# A nanobody against a Bradyrhizobium RidA family protein

The starting design was a nanobody that sat with CDR3 along a helix of its target, a Bradyrhizobium RidA family protein, and CDR2 against neighbouring loops. Structures and binding effects alike came from prediction, not from the bench.

Target: MSRSVHVPVGIFDSLRYGFAQVATVPTPFGDVVYVSGQVAWDVEQNVVGAGDIGRQLSKSLENLSVALASVGAKLDQVGALRLYIKQSHLHEGKAISSALKAAFGDNPPCTTWIGVPSLARDEFLIEVEPSAVFLARNG

Starting nanobody: EVQLVESGGGLVQAGESLRLSCAASGSDEDFIAMGWYRQPPGKQREGVAAIGNDDSASYAESVKGRFAISKANAKNTVYLQMNSLRPEDTAVYYCKVLEVSNYYWGQGTQVTVSS

Modelled complex:
Amino acid sequence: MSRSVHVPVGIFDSLRYGFAQVATVPTPFGDVVYVSGQVAWDVEQNVVGAGDIGRQLSKSLENLSVALASVGAKLDQVGALRLYIKQSHLHEGKAISSALKAAFGDNPPCTTWIGVPSLARDEFLIEVEPSAVFLARNG
Amino acid sequence: EVQLVESGGGLVQAGESLRLSCAASGSDEDFIAMGWYRQPPGKQREGVAAIGNDDSASYAESVKGRFAISKANAKNTVYLQMNSLRPEDTAVYYCKVLEVSNYYWGQGTQVTVSS
């Protein structure tokens, strides 16, 4: 069983920092897709939406979409989504829900919302980690 | 329905340039990214370049410094300027455009670089 690493265009290139953005693992029924946690920055690591958790979640979901598309997956194929929320902004549930609704519409993933003291950069208010992403064979 | 019209491919000699274009129409949503992929003979499709709605551009390592992606927002058109072409750039080049929930492929255009 071999894991394949993918280097998407359109999101930050992580390999020089020792991790993959996207990996796939084949099974007899299709591929399991792994995507690194996504945060609100552009390909040059400029933070988008400082101080605005709704804007940051929307940008993180755009980055997730780019990563998924690199292996032929879409947001509606994400079974579960972990949200790591900087503790200072845990009270912003309405902004978080609004951004999720905008991205997923009537087909949302399961979600887990987790408060954390900080994320990798002080400006990040939220990070999204997808799981249960499966691409059926030929799909 | 989103429609993609690609153009600009062809046969060129090594060291020459080509410019690809891809016009997108029919979307009810804004695109979050537009870009180019390529499929070399006998290989899997690979990402070449992408440009986001914030005009940030990214490139595969093999094309950095030689290729440039740009877009014309008013026309929903993405361009790939390919300079200093090498035989290993020979591939079918595909336009790809992304909405947050969906993505769309162009039909592909052949680029052949002879020595």

Numbering is sequential along each chain, not by antibody convention. Binder Leu98 lay on target Val66 and Ala69 in the helix, while binder Tyr37 and Ala50 met target Val9 in a loop. Each step mutated the best binder so far, the parent.

## Step 1

The mutations were p.Ser56Ile, p.Leu98Ile and p.Asn102Asp. Ser56 had grazed target Asp42 and Val43, Leu98 had covered target Val66 and Ala69, and Asn102 had hydrogen-bonded to target Lys74. With these in place, the target was predicted to be engaged far better, and the variant became the parent.

Ile56 packed against target Asp42, Val43 and Glu44, Ile98 kept leucine's partners, and Asp102 formed a salt bridge with target Lys74. Added packing and charge pairing could both have helped.

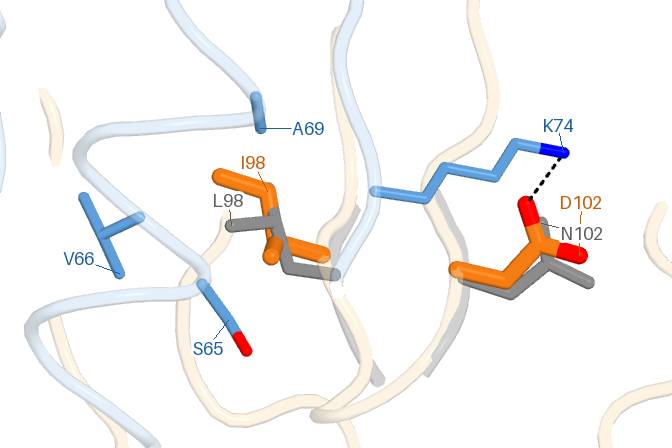
Mutations p.Leu98Ile and p.Asn102Asp near target Val66, Ala69 and Lys74, with old side chains gray, new ones orange and target residues blue. These views use one predicted model apiece and draw its polar contacts as dashes; the text counts only contacts that most of the models share.

## Step 2

Next came p.Asp54Thr, p.Ser58Ile and p.Tyr59Arg. Asp54 had lain near the like-charged target Asp42, and Tyr59 had brushed target Val9. Ser58 had hydrogen-bonded to the target's Gly10 backbone and touched its Val43. The predicted grip loosened greatly.

No reliable pose emerged. Isoleucine cannot make serine's side-chain hydrogen bond, which is one possible cause.

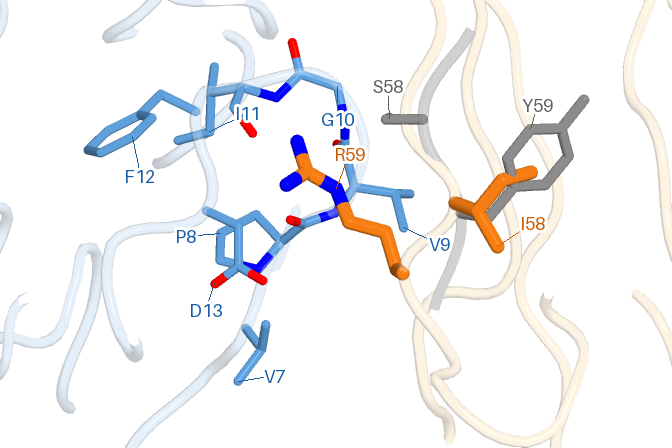
Mutations p.Tyr59Arg and p.Ser58Ile, overlaid on the parent's pose, near target Val9, Gly10 and Asp13.

## Step 3

This step combined p.Ile56Tyr, p.Ser58Arg, p.Lys96Arg and p.Glu99Gln. Ile56 and Ser58 had shared target Val43, Lys96 had hydrogen-bonded to the target's Ala69 backbone, and Glu99 had skimmed target Ser65. The set appeared highly detrimental to predicted binding.

The complex could not be placed with confidence. Two larger side chains in CDR2 may have crowded the target's loops.

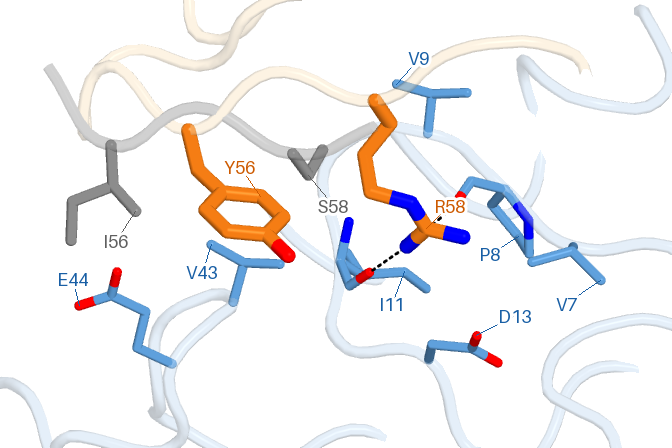
Mutations p.Ser58Arg and p.Ile56Tyr near target Val9, Asp13, Val43 and Glu44.

## Step 4

Here the mutations were p.Ala50Glu, p.Ile56Val, p.Ser58Pro and p.Lys96His. The old residues had touched target Val9, the Asp42–Glu44 loop, Gly10 and Ala69, respectively. All told, the variant was predicted to bind far more weakly.

Its pose was uncertain. A charge beside the target's nonpolar Val9 and a proline in the CDR2 strand were both plausible liabilities.

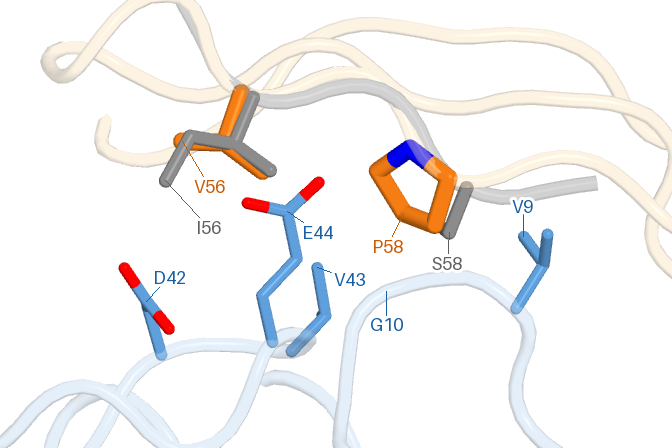
Mutations p.Ser58Pro and p.Ile56Val near target Gly10, Asp42 and Val43.

## Step 5

The lone mutation p.Tyr59Phe took the hydroxyl off a ring that had only brushed target Val9. With it included, the binder was expected to track the parent closely, and the parent was kept.

Phe59 made the same marginal contact, suggesting that the hydroxyl contributed little.

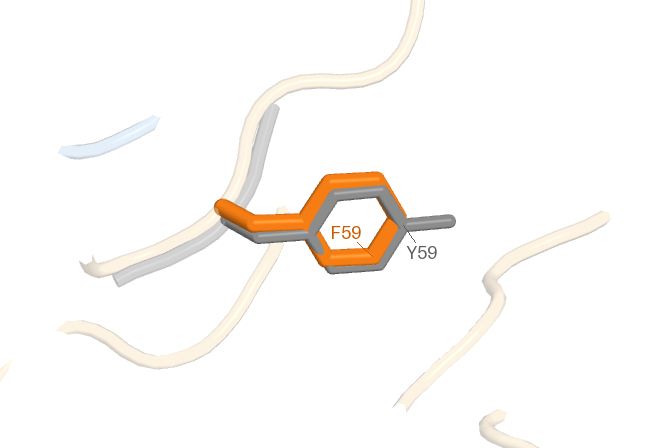
Mutation p.Tyr59Phe, with no target residue close enough to draw.

## Step 6

This variant carried p.Phe31Ile, p.Ile32Val, p.Ile56Thr and p.Ile98Val. Phe31 had lacked a steady partner. Ile32 had touched target Glu62 and Val66, Ile56 the target's Asp42–Glu44 loop, and Ile98 its Val66 and Ala69. With these in place, modelled engagement was about as good as the parent's, and the parent stayed.

Val32 retained only target Glu62, and Thr56 only target Asp42. However, Val98 added target Ser65, and binder Asp54 gained a salt bridge to target Lys59. Small losses and gains may have cancelled.

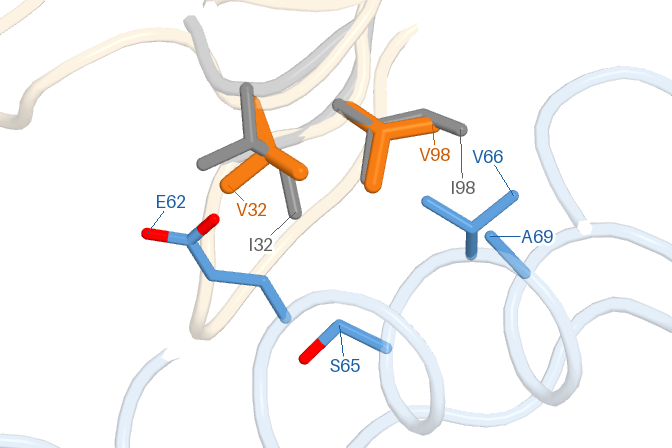
Mutations p.Ile98Val and p.Ile32Val near target Glu62, Ser65, Val66 and Ala69.

## Step 7

CDR2 received p.Asp54Val, p.Ile56Leu and p.Ser58Asp. The old residues had faced the target's Asp42–Glu44 loop, with Ser58 also bonding to target Gly10. The computed grip loosened sharply.

There was no trustworthy pose to inspect. A carboxylate at 58 would be a poor partner for a backbone carbonyl and might be repelled by nearby target acids.

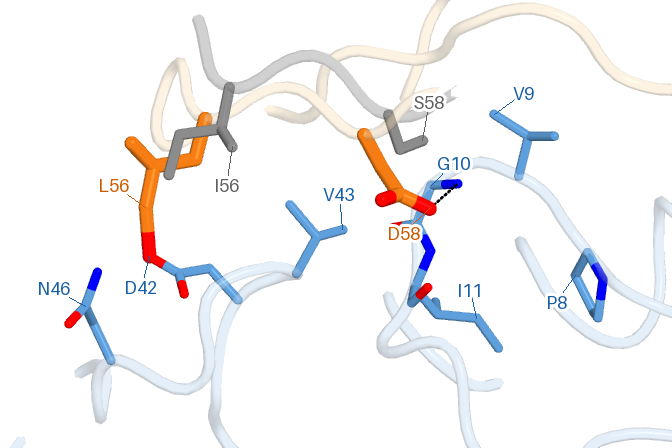
Mutations p.Ile56Leu and p.Ser58Asp near target Gly10, Asp42 and Val43.

## Step 8

The mutations were p.Ala33Tyr, p.Ser58Asn, p.Tyr59Thr and p.Val100Gln. Ala33 and Tyr59 had grazed target Val66 and Val9, respectively. Ser58 had bonded to target Gly10, and the Val100 backbone to target Ser65. Together the changes appeared strongly detrimental to predicted binding.

Asn58 and Gln100 preserved those bonds. Tyr33 bonded to target Gly10 and packed against it and Val66, while Thr59 lost touch. These contacts did not explain so large a drop.

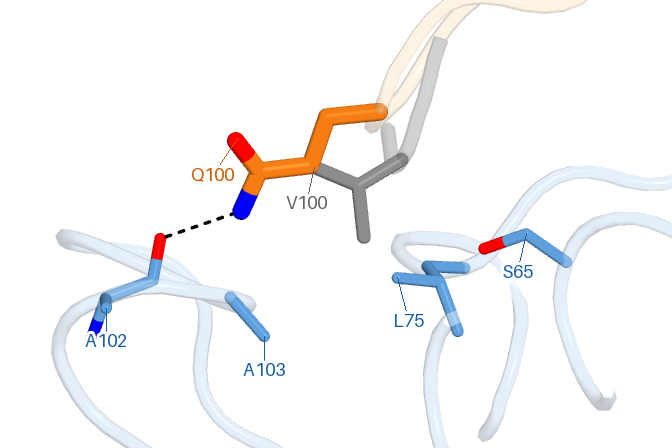
Mutation p.Val100Gln near target Ser65, Leu75 and Ala103.

## Step 9

The single mutation p.Val100Leu lengthened a residue that had held target Ser65 through its backbone. All told, the variant was predicted to bind more strongly, and it became the parent.

Leu100 kept that bond and packed against target Glu62, Leu75 and Ala103, while the binder's Glu99 backbone also bonded to target Ser65. Leucine probably reached a largely nonpolar patch for which valine was too short.

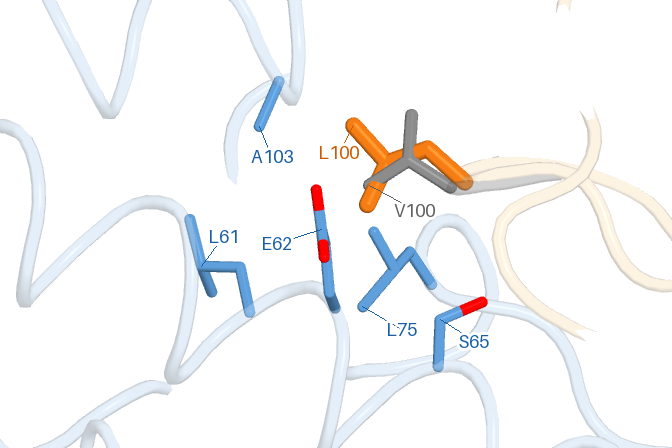
Mutation p.Val100Leu near target Leu61, Glu62, Ser65, Leu75 and Ala103.

## Step 10

This step brought p.Asp28Lys, p.Ala33Leu, p.Gly52Trp and p.Glu99Thr. Asp28 and Gly52 had made no steady contact, Ala33 had grazed target Val66, and the Glu99 backbone had bonded to target Ser65. With these included, the binder was expected to outbind the parent, which it replaced.

Trp52 hydrogen-bonded to the target's Gly10 backbone and packed against its Gly10, Glu62, Asn63 and Val66. Leu33 also spanned target Gly10 and Val66. Thr99 kept the backbone bond, Lys28 stayed clear, and Leu100 reached target Leu61. Binder Asp54 no longer lay near target Asp42, while Ile32 stopped packing on target Val66 and Ile56 on target Glu44. Filling the space between the target's loop and helix probably helped, though no mutation was tested alone.

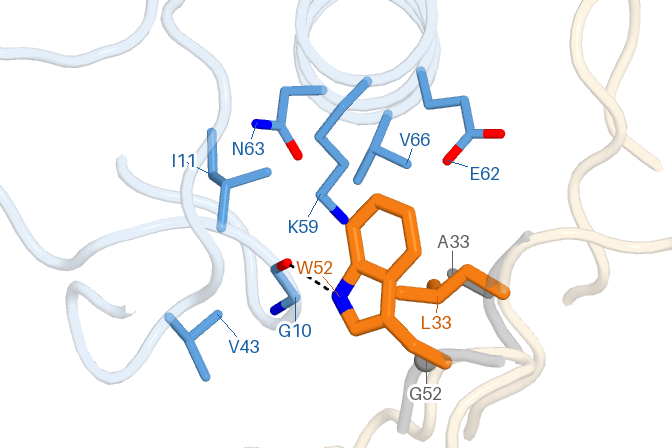
Mutations p.Gly52Trp and p.Ala33Leu near target Gly10, Glu62, Asn63 and Val66.

## Step 11

In CDR1, p.Ile32Pro replaced a residue that had rested on target Glu62. With proline in place, the target was predicted to be engaged far less well.

Pro32 had no steady contact. Beyond losing that packing, its rigid backbone may have distorted the loop carrying Leu33.

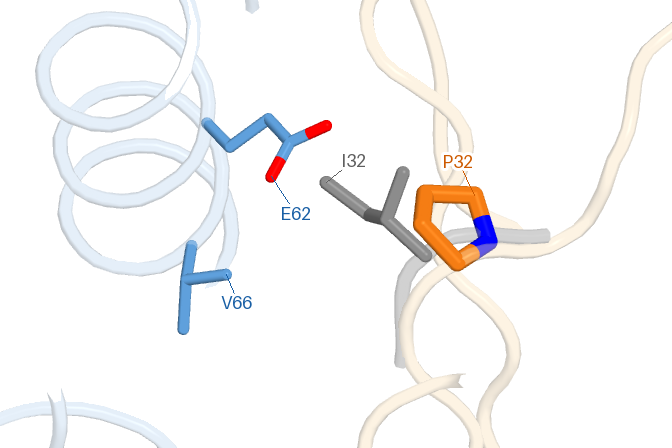
Mutation p.Ile32Pro near target Glu62 and Val66.

## Step 12

The set was p.Leu33Gln, p.Ser58Val, p.Leu100Pro and p.Tyr103His. Leu33 and Ser58 had met target Gly10, and Leu100 had filled the patch at target Leu75. Tyr103 had lain on target Ala69, Gly72 and Lys74, bonding to the Gly72 backbone. The modelled grip loosened drastically.

No convincing pose remained. Proline lacks an amide hydrogen and leucine's reach, but any of these mutations could have contributed.

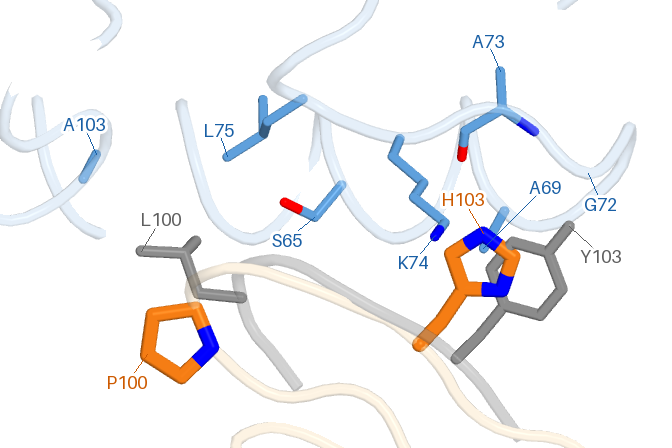
Mutations p.Tyr103His and p.Leu100Pro near target Ser65, Gly72, Lys74 and Leu75.

## Step 13

Next were p.Ile32Gln, p.Ile56His, p.Asp102Trp and p.Tyr103Ala. Ile32 had touched target Glu62, and Ile56 had by now only skimmed the target's Asp42–Glu44 loop. Asp102 and Tyr103 had both held target Lys74. The combination appeared severely detrimental to predicted binding.

The pose was unresolved. Removing both the acid and the tyrosine ring plausibly released this end of CDR3.

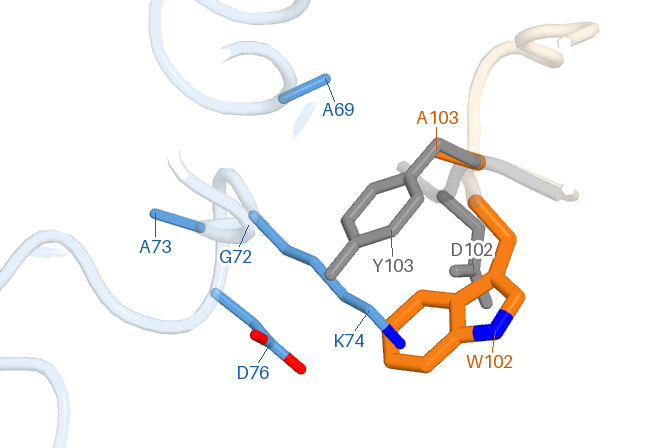
Mutations p.Tyr103Ala and p.Asp102Trp, overlaid on the parent's pose, near target Ala69, Gly72 and Lys74.

## Step 14

CDR3 received p.Ile98Leu, p.Asp102Leu and p.Tyr103Phe. Ile98 had covered target Val66 and Ala69, Asp102 had paired with target Lys74, and Tyr103 had bonded to target Gly72. All told, the variant was predicted to bind more weakly.

The new side chains kept their packing partners, but the salt bridge and the Gly72 bond vanished. Binder Thr99 also lost its bond to target Ser65, and Leu100 its contact with target Leu61. Packing alone seemingly could not replace the polar interactions.

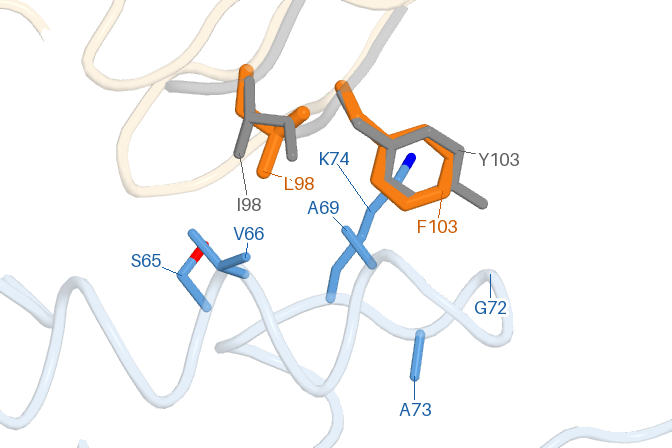
Mutations p.Tyr103Phe and p.Ile98Leu near target Val66, Ala69, Gly72 and Lys74.

## Step 15

This variant combined p.Ser58Thr, p.Leu100Ser, p.Ser101Phe and p.Tyr103Gln. Ser58 and Tyr103 had bonded to target Gly10 and Gly72, respectively. Leu100 had occupied the target's Leu75 patch, and Ser101 had brushed its Ser65 and Lys74. With these included, the binder was expected to fall far short of the parent.

It had no dependable pose. Polar replacements at 100 and 103 probably gave up important packing.

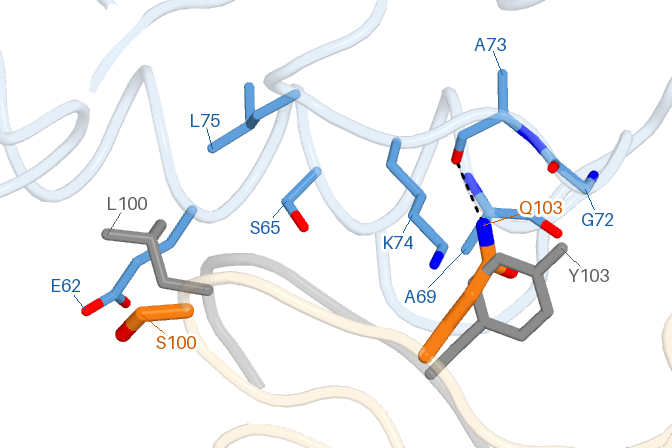
Mutations p.Tyr103Gln and p.Leu100Ser near target Ser65, Ala69, Lys74 and Leu75.

## Step 16

The mutations were p.Ala50Gln, p.Ile56Ser, p.Thr99Phe and p.Leu100Phe. Ala50 had touched target Val9, and Ile56 had skimmed the target's Asp42–Glu44 loop. The Thr99 and Leu100 backbones had bonded to target Ser65, with the leucine side chain in the Leu75 patch. With these in place, predicted engagement was far poorer than the parent's.

Gln50 and Phe100 kept their packing partners and Ile98 gained target Ser65, but Ser56 and Phe99 made no steady contact. The backbone bonds to target Ser65 disappeared, as did the hold of Leu33 and Ser58 on target Gly10. The larger side chains may have shifted the binder's seating.

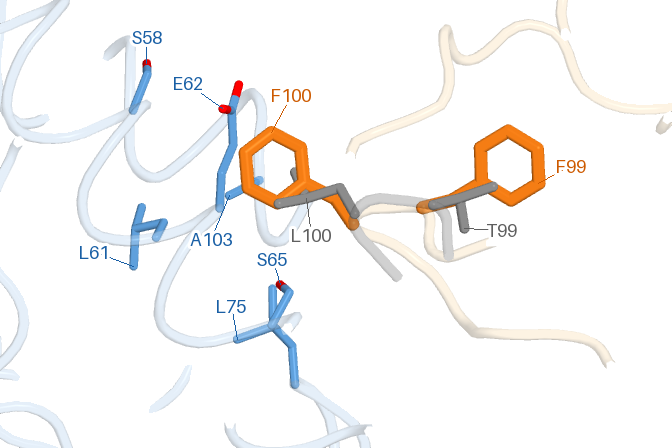
Mutations p.Leu100Phe and p.Thr99Phe near target Leu61, Glu62, Ser65 and Leu75.

## What the target wants from a binder

The best design came from step 10 and retained the mutations of steps 1 and 9. It had a confidently modelled interface and was predicted to bind far better than the start.

Final nanobody: EVQLVESGGGLVQAGESLRLSCAASGSKEDFILMGWYRQPPGKQREGVAAIWNDDIASYAESVKGRFAISKANAKNTVYLQMNSLRPEDTAVYYCKVITLSDYYWGQGTQVTVSS

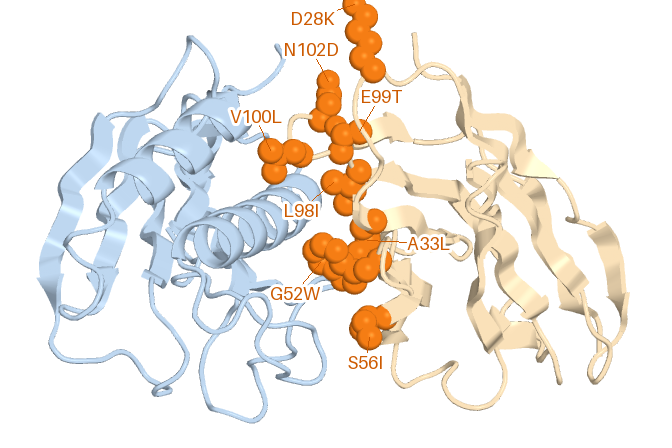
The final complex, with the target pale blue, the binder pale orange and side chains that differ from the start as orange spheres.

Along the target's helix, the predictions favored branched nonpolar side chains at binder positions 32 and 98, with backbone hydrogen bonds from 99 and 100 to target Ser65. Leucine at 100, reaching target Leu75 and Ala103, was the only gain traced to a single mutation. Beyond it, they favored an acid at 102 for target Lys74, with Lys96 and Tyr103 bonding to the target's Ala69 and Gly72 backbones.

Between that helix and the target's Gly10 loop, the favored arrangement was bulky Trp52 beside Leu33, with Tyr37 and small Ala50 on target Val9 and Ser58 bonding to target Gly10. Binder position 56 ended up peripheral, and the hydroxyl at 59 seemed dispensable.

The predictions argued against proline at binder position 32 and against stripping the polar groups from 102 and 103 together. Every variant that replaced Ser58 fared far worse, although each carried other mutations, so keeping that serine was the cautious choice rather than a proven requirement.